Mutations in a minibinder against bacterial gluconokinase

The target is bacterial gluconokinase: MPSSRPAPAILSLANVSANMKYGNIVVMGVAGCGKSSVGRLLAEAIGARFIEGDSFHPPENIQRMRAGIPLGDDDRAGWLANLAAQLRQGRDSGEPLVLACSALKRRYRDVLRDGDPGLRFVHLYGDKALIAERMRERSGHFMPESLLDSQFRDLEAPGADESAIPCDVSLPPEALLPRILAELG

The starting minibinder is: SREELLREIAELAEEQLEAFDSDDPDAVRRFREIARKTRALVRERDLEEAFELLRHLVRLVAEARQ

Folding the sequences together gives this model.
Amino acid sequence: MPSSRPAPAILSLANVSANMKYGNIVVMGVAGCGKSSVGRLLAEAIGARFIEGDSFHPPENIQRMRAGIPLGDDDRAGWLANLAAQLRQGRDSGEPLVLACSALKRRYRDVLRDGDPGLRFVHLYGDKALIAERMRERSGHFMPESLLDSQFRDLEAPGADESAIPCDVSLPPEALLPRILAELG
Amino acid sequence: SREELLREIAELAEEQLEAFDSDDPDAVRRFREIARKTRALVRERDLEEAFELLRHLVRLVAEARQ
């Protein structure tokens, strides 16, 4: 069944033009803050490919968890290297992407920047209570406080030298999008 | 693939539920709720939150064995 969308050739040209105007973008923040929702909307708006970072965990990370071994910082190195390679390919091919990745620590963001030094970060930030409330609404009344506490402790907000775009998640993703686009370009 | 990872998360959450052993009834109740939420997130296809809860379940099992 053909799509009811506009003609592919017109969309393809618009998407190429948008990609050349924008580089790679990472949407970052703690679990539950809306990284995938905002990332998908942003990718659609600029004609970029959207990638969920968690889809790129190497098989050994899953094998370690199956063996009962908690994943630590050292286990992220392979995952971050995979993501940096994706960003490098997007830059080199001229087809940049929007990547959803928590990227909570500066050294993680530095690994991603090794893939593309021009990388921009969108930092979704918000009150822990608000984020916990949103997660409860989806899965019931329980939110594992220790998980969010751990991630907020891990979070190193981007410094001024990182030129990140801070976005308050008290606004819905559709309201954040125009602000992000204004800051990108 | 994303679908394979969602399936692995569901399987591992069940394995963690079977592996969790604690004498603290509050800890057992909290663990079961986290495992149930992990499976619900897999059904809703919310990969990010499901993966993070699975990581948490693995940590809790490891801590209970100490």

Every structure and binding outcome described here is a computed prediction, and none has been measured.

The first candidate makes V58Y in the starting design, our initial incumbent. V58, on the binder's third helix, rests against target M65, G68 and P70. Predicted affinity for the variant goes down, and no reliable bound arrangement emerges. A tyrosine ring is probably too large for a spot where valine lies close to a target loop.

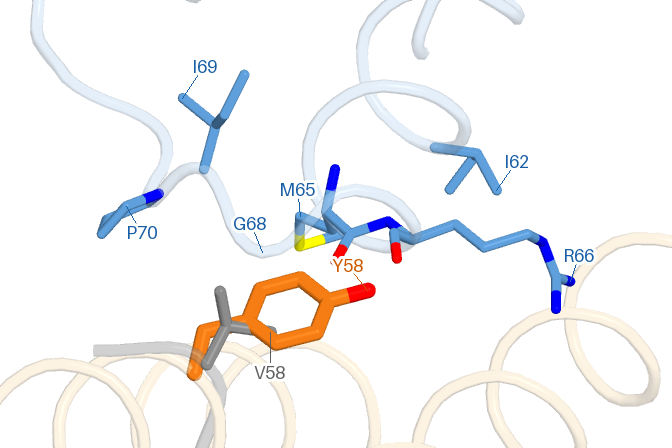
V58Y is overlaid on the incumbent's pose, with the old side chain gray, the new one orange, and target residues including M65, G68 and P70 blue. These views use one predicted model apiece and draw its polar contacts as dashes; the text goes by what most predictions agree on, which may be fewer bonds.

E33D shortens a glutamate on the binder's second helix that leans on target F142. The binder is predicted to bind about as before, so the incumbent stays. Aspartate, one carbon shorter, only grazes the ring, which suggests that this contact contributes little.

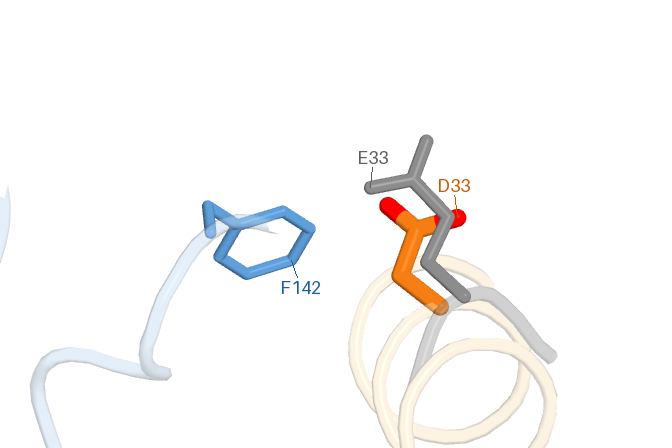
E33D is shown beside target F142.

L47P replaces a leucine on the binder's third helix that touches target D54 and S55. The prediction is a regression from the incumbent, with no dependable placement on the target. Proline lacks both leucine's reach and a backbone amide hydrogen, so it may sacrifice packing, disturb the helix, or both.

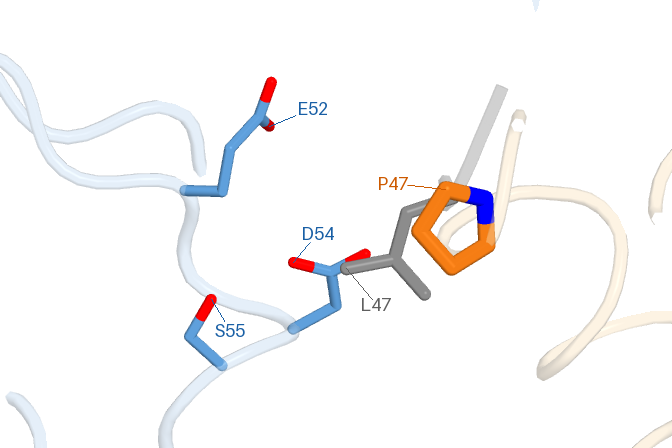
L47P is shown with target E52, D54 and S55.

E8W alters the binder's first helix, where E8 lies against target I62 and forms a salt bridge with target R66. Incorporating it is expected to reduce affinity, and the binder's position becomes uncertain. Tryptophan offers more nonpolar surface, but that apparently cannot make up for the lost charge pair, and its bulk may be hard to accommodate.

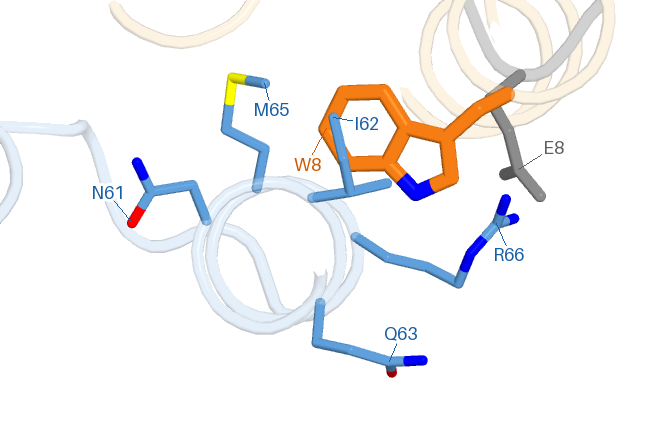
E8W is overlaid on the incumbent's pose near target I62, M65 and R66.

E49Q changes a glutamate on the binder's third helix. On the target, E49 hydrogen bonds to the backbone of G32, touches M135 and forms a salt bridge with R138. What the mutation does, in the model, is reduce binding, leaving no trustworthy pose. Glutamine is nearly the same size but neutral, so the negative charge is probably what matters.

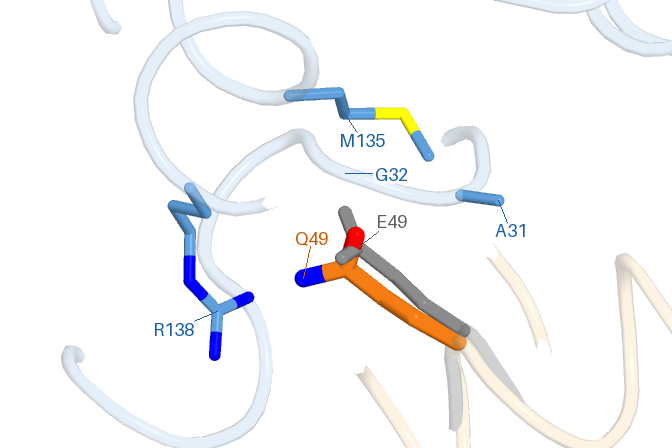
E49Q is overlaid on the incumbent's pose near target G32, M135 and R138.

E48Q makes the same exchange next door, where binder E48 lies along target K35 and pairs with its charge. The predicted outcome is a loss of affinity. The complex is too uncertain to read new contacts from, but an amide cannot form a salt bridge, and that loss is a plausible cause.

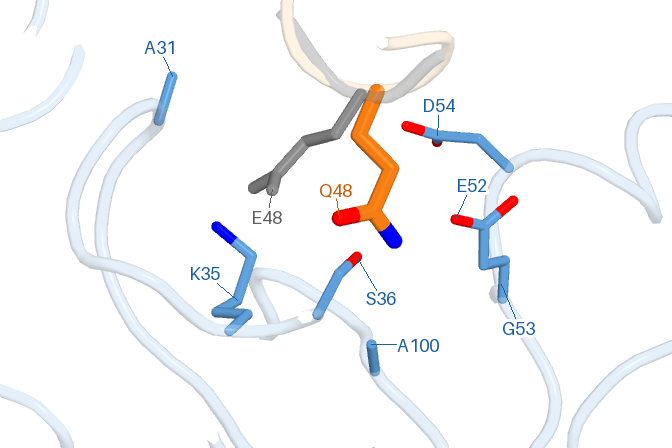
E48Q is overlaid on the incumbent's pose near target K35, S36 and D54.

E52D shortens the binder's E52, a third-helix residue that hydrogen bonds to target Q151 and sits near the like charge of target D54. Predicted affinity falls, and the binder finds no convincing position. Aspartate may be too short to make the hydrogen bond while still bringing negative charge to an acidic neighborhood.

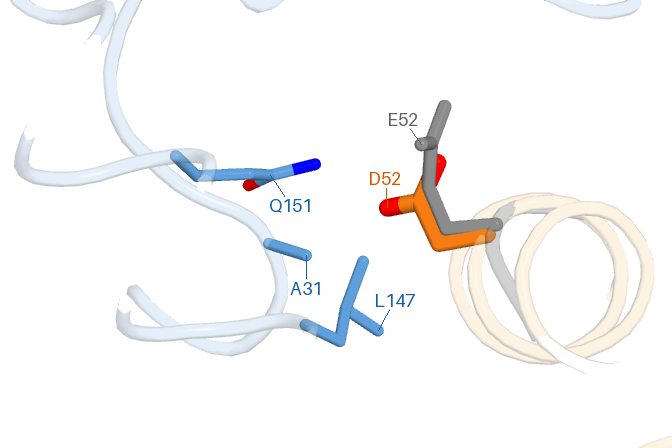
Binder mutation E52D is overlaid on the incumbent's pose near target A31, L147 and Q151.

L41T replaces a leucine on the binder's second helix that has no consistent contact with the target. The binder is now predicted to bind less readily, and its pose is unresolved. Direct contacts do not explain this. Threonine is more polar and less comfortable in a helix, so the binder's own fold may suffer.

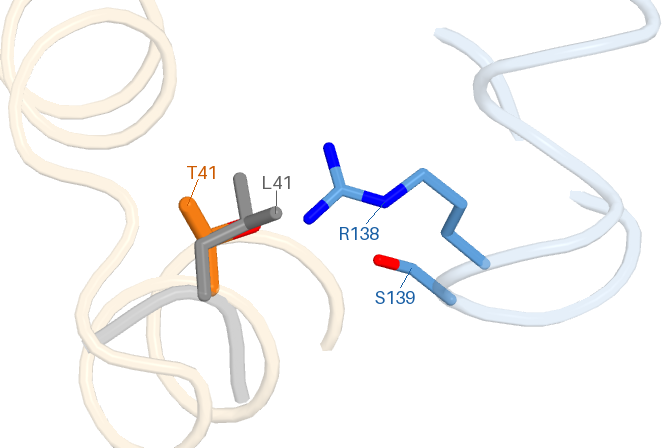
L41T is overlaid on the incumbent's pose near target R138 and S139.

K37E, still made in the starting design, reverses the charge of a second-helix lysine that rests on target S139. The prediction is a large improvement, and this candidate becomes the incumbent. E37 lies against target H141 and hydrogen bonds to it, while binder L53 loses contact with target L147. Glutamate can accept a hydrogen bond from histidine, which likely anchors this helix to the target loop better than lysine does.

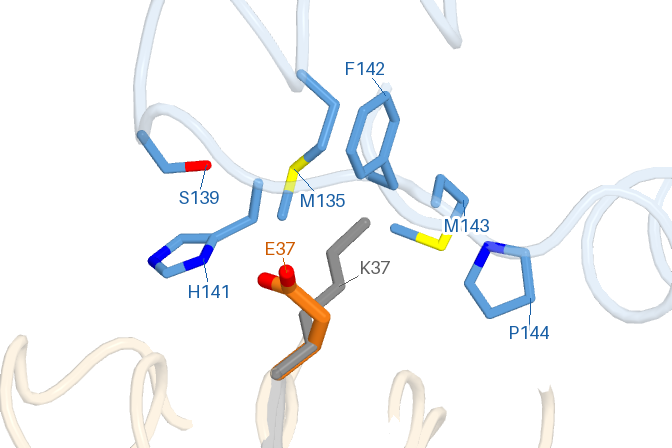
K37E is shown with target S139, H141, F142 and their neighbors.

I34V, made with K37E in place, trims a methyl group from a second-helix residue touching target P144. Incorporating it is expected to reduce affinity sharply. Valine still touches the proline, and binder L53 regains target L147, but binder E37 and E44 both lose their hydrogen bonds to target H141. Isoleucine may act as a spacer that holds the helix where those bonds can form.

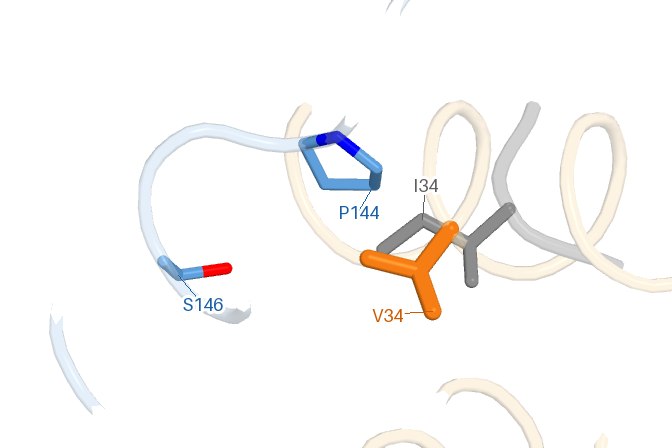
I34V is shown with target P144 and S146.

R59H replaces an arginine on the binder's third helix that only brushes target P70 and S150. What it does is leave predicted binding about where it was, so it is not carried forward. Histidine skims target P70, and binder F51 picks up target I62. Position 59 seems too peripheral for this exchange to matter.

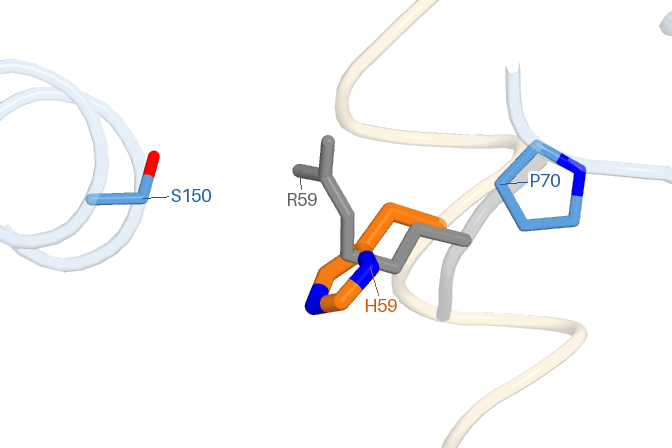
R59H is shown with target P70 and S150.

E48Y revisits the binder glutamate that pairs with target K35 and, in this incumbent, also lies near the acidic target D54. The predicted outcome is a loss of affinity. Tyrosine packs against both residues and hydrogen bonds to target K35 and the backbone of target S102. Elsewhere, binder H56 gains a hydrogen bond to the backbone of target L147 and binder R59 settles on target P70, but binder E11 loses its salt bridge to target R66, and binder L47 and V58 lose some packing. Since glutamine also fares worse here, neutral contacts appear to be a poor substitute for the charge pair.

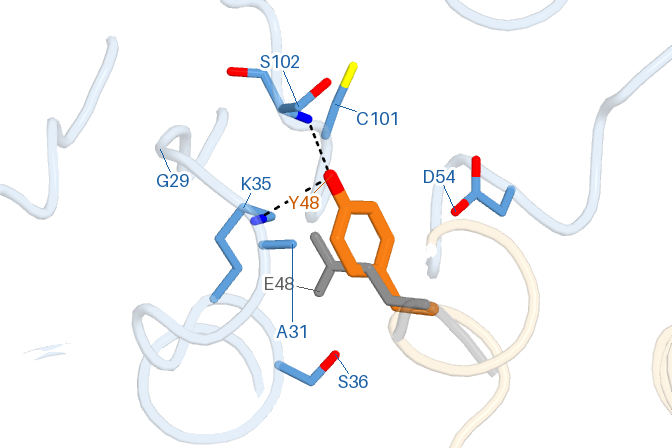
E48Y is shown with target K35, D54, S102 and their neighbors.

V58W puts tryptophan in place of the binder valine nestled against target M65, G68 and P70. Predicted affinity drops steeply, and no credible pose remains. Together with V58Y, this suggests that the site has no room for a large aromatic ring.

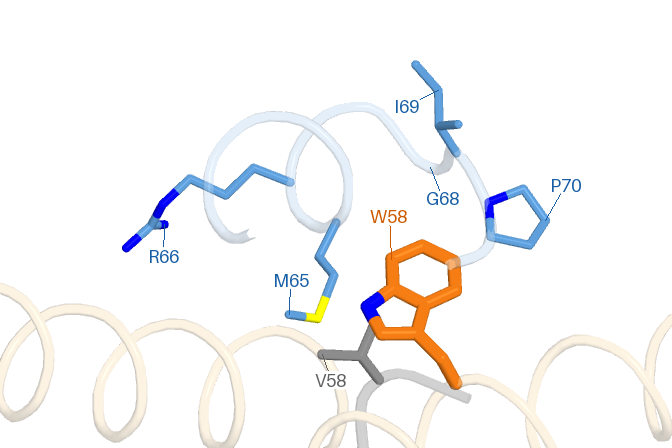
V58W is shown with target M65, R66, G68, I69 and P70.

L12D places an acid on the binder's first helix, where leucine lies against target R66. The binder is now predicted to bind far less readily. Aspartate does form a salt bridge with that arginine, but the pose shifts, binder E11 and E15 lose their own bridges to it, and binder L47 leaves target D54. The arginine already has acidic partners, so another probably competes with them while removing nonpolar support.

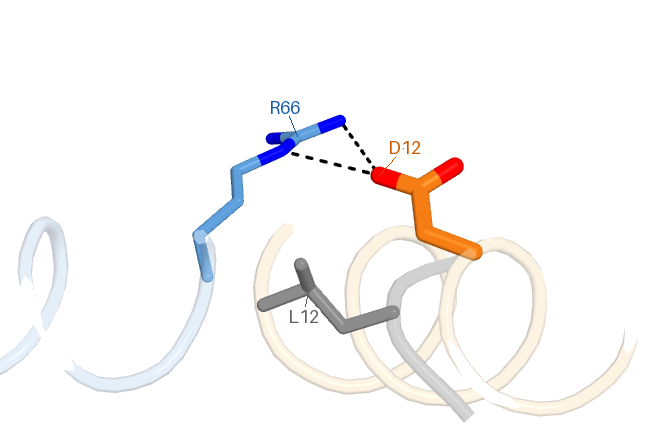
L12D is shown beside target R66, with the incumbent overlaid on the new pose.

F51D replaces a ring on the binder's third helix that contacts target D54, H57, M65 and L71. The prediction is a large regression from the incumbent, without a well-defined complex. Aspartate likely leaves a gap in the packing and puts a negative charge beside that of target D54.

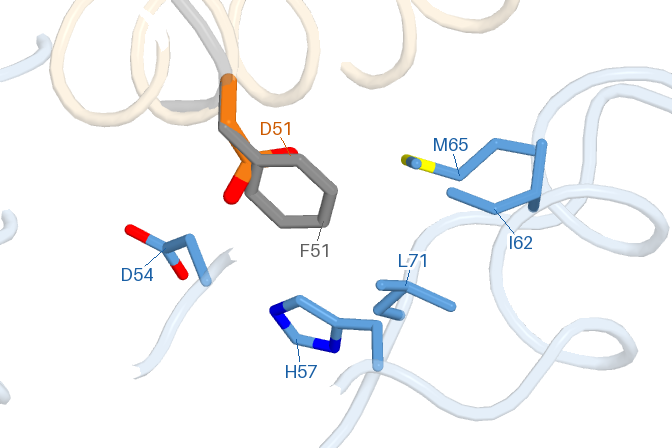
F51D is overlaid on the incumbent's pose among target D54, H57, I62, M65 and L71.

L12I exchanges the binder leucine lying against target R66 for its isomer. Incorporating it is expected to boost affinity greatly, and K37E+L12I becomes the incumbent. Isoleucine keeps the contact with target R66, whose backbone now hydrogen bonds to binder Q16. Binder F51 also gains target I62, and binder V58 gains target I69. Branching closer to the backbone may let the surrounding surfaces settle together more snugly.

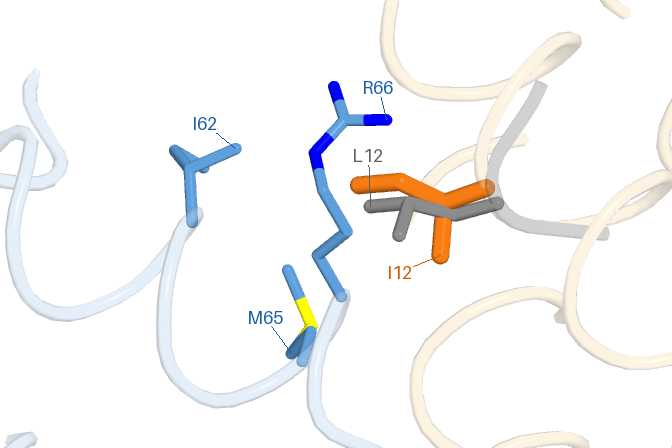
L12I is shown with target I62, M65 and R66.

I12W enlarges that same binder position, where isoleucine supports target R66. What it does is reduce predicted binding severely, so isoleucine stays. Tryptophan still touches the arginine and adds a hydrogen bond to the backbone of target M65, so the contacts alone do not explain the result. Its bulk may interfere with a close fit.

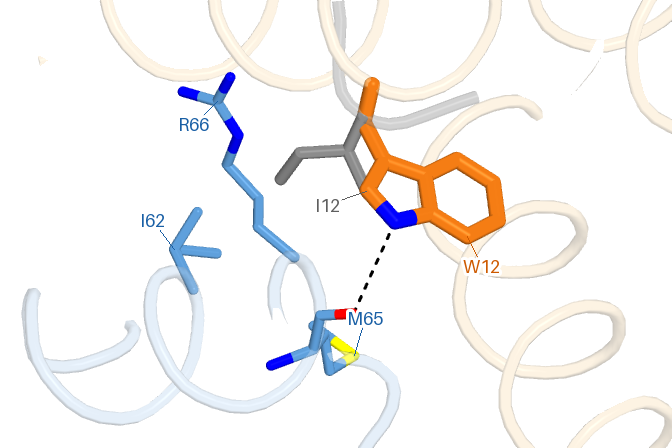
I12W is shown with target I62, M65 and R66.

The best design overall is L12I+K37E, predicted to bind far better than the start and modelled with a confident interface: SREELLREIAEIAEEQLEAFDSDDPDAVRRFREIARETRALVRERDLEEAFELLRHLVRLVAEARQ

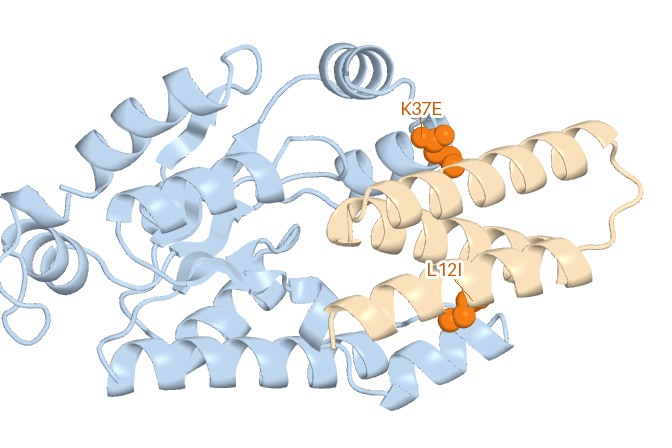
The whole final complex is shown with the target pale blue, the binder pale orange, and binder I12 and E37 as orange spheres.

Against this target, the predictions favor a first helix that surrounds target R66 with the acids E8, E11 and E15, supports it with the compact, nonpolar I12, and reaches its backbone with Q16. Aspartate or tryptophan at binder position 12 is strongly disfavored, and tryptophan at 8 is also unhelpful. On the second helix, they favor glutamate at 37, which joins E44 in engaging target H141, along with isoleucine over valine at 34 and leucine over threonine at 41.

On the binder's third helix, the predictions favor leucine over proline at 47, the ring of F51 against target H57, I62 and M65, and a small nonpolar residue at 58, where large aromatics are best avoided. They also favor keeping glutamate at 48, 49 and 52, facing target K35, G32 and Q151 respectively, apparently for charge at 48 and 49 and for reach at 52. Binder positions 33 and 59 tolerate the mutations tried. Overall, the predictions favor side chains that fit while preserving their neighbors' interactions, since a new hydrogen bond or salt bridge does not by itself ensure better modelled binding.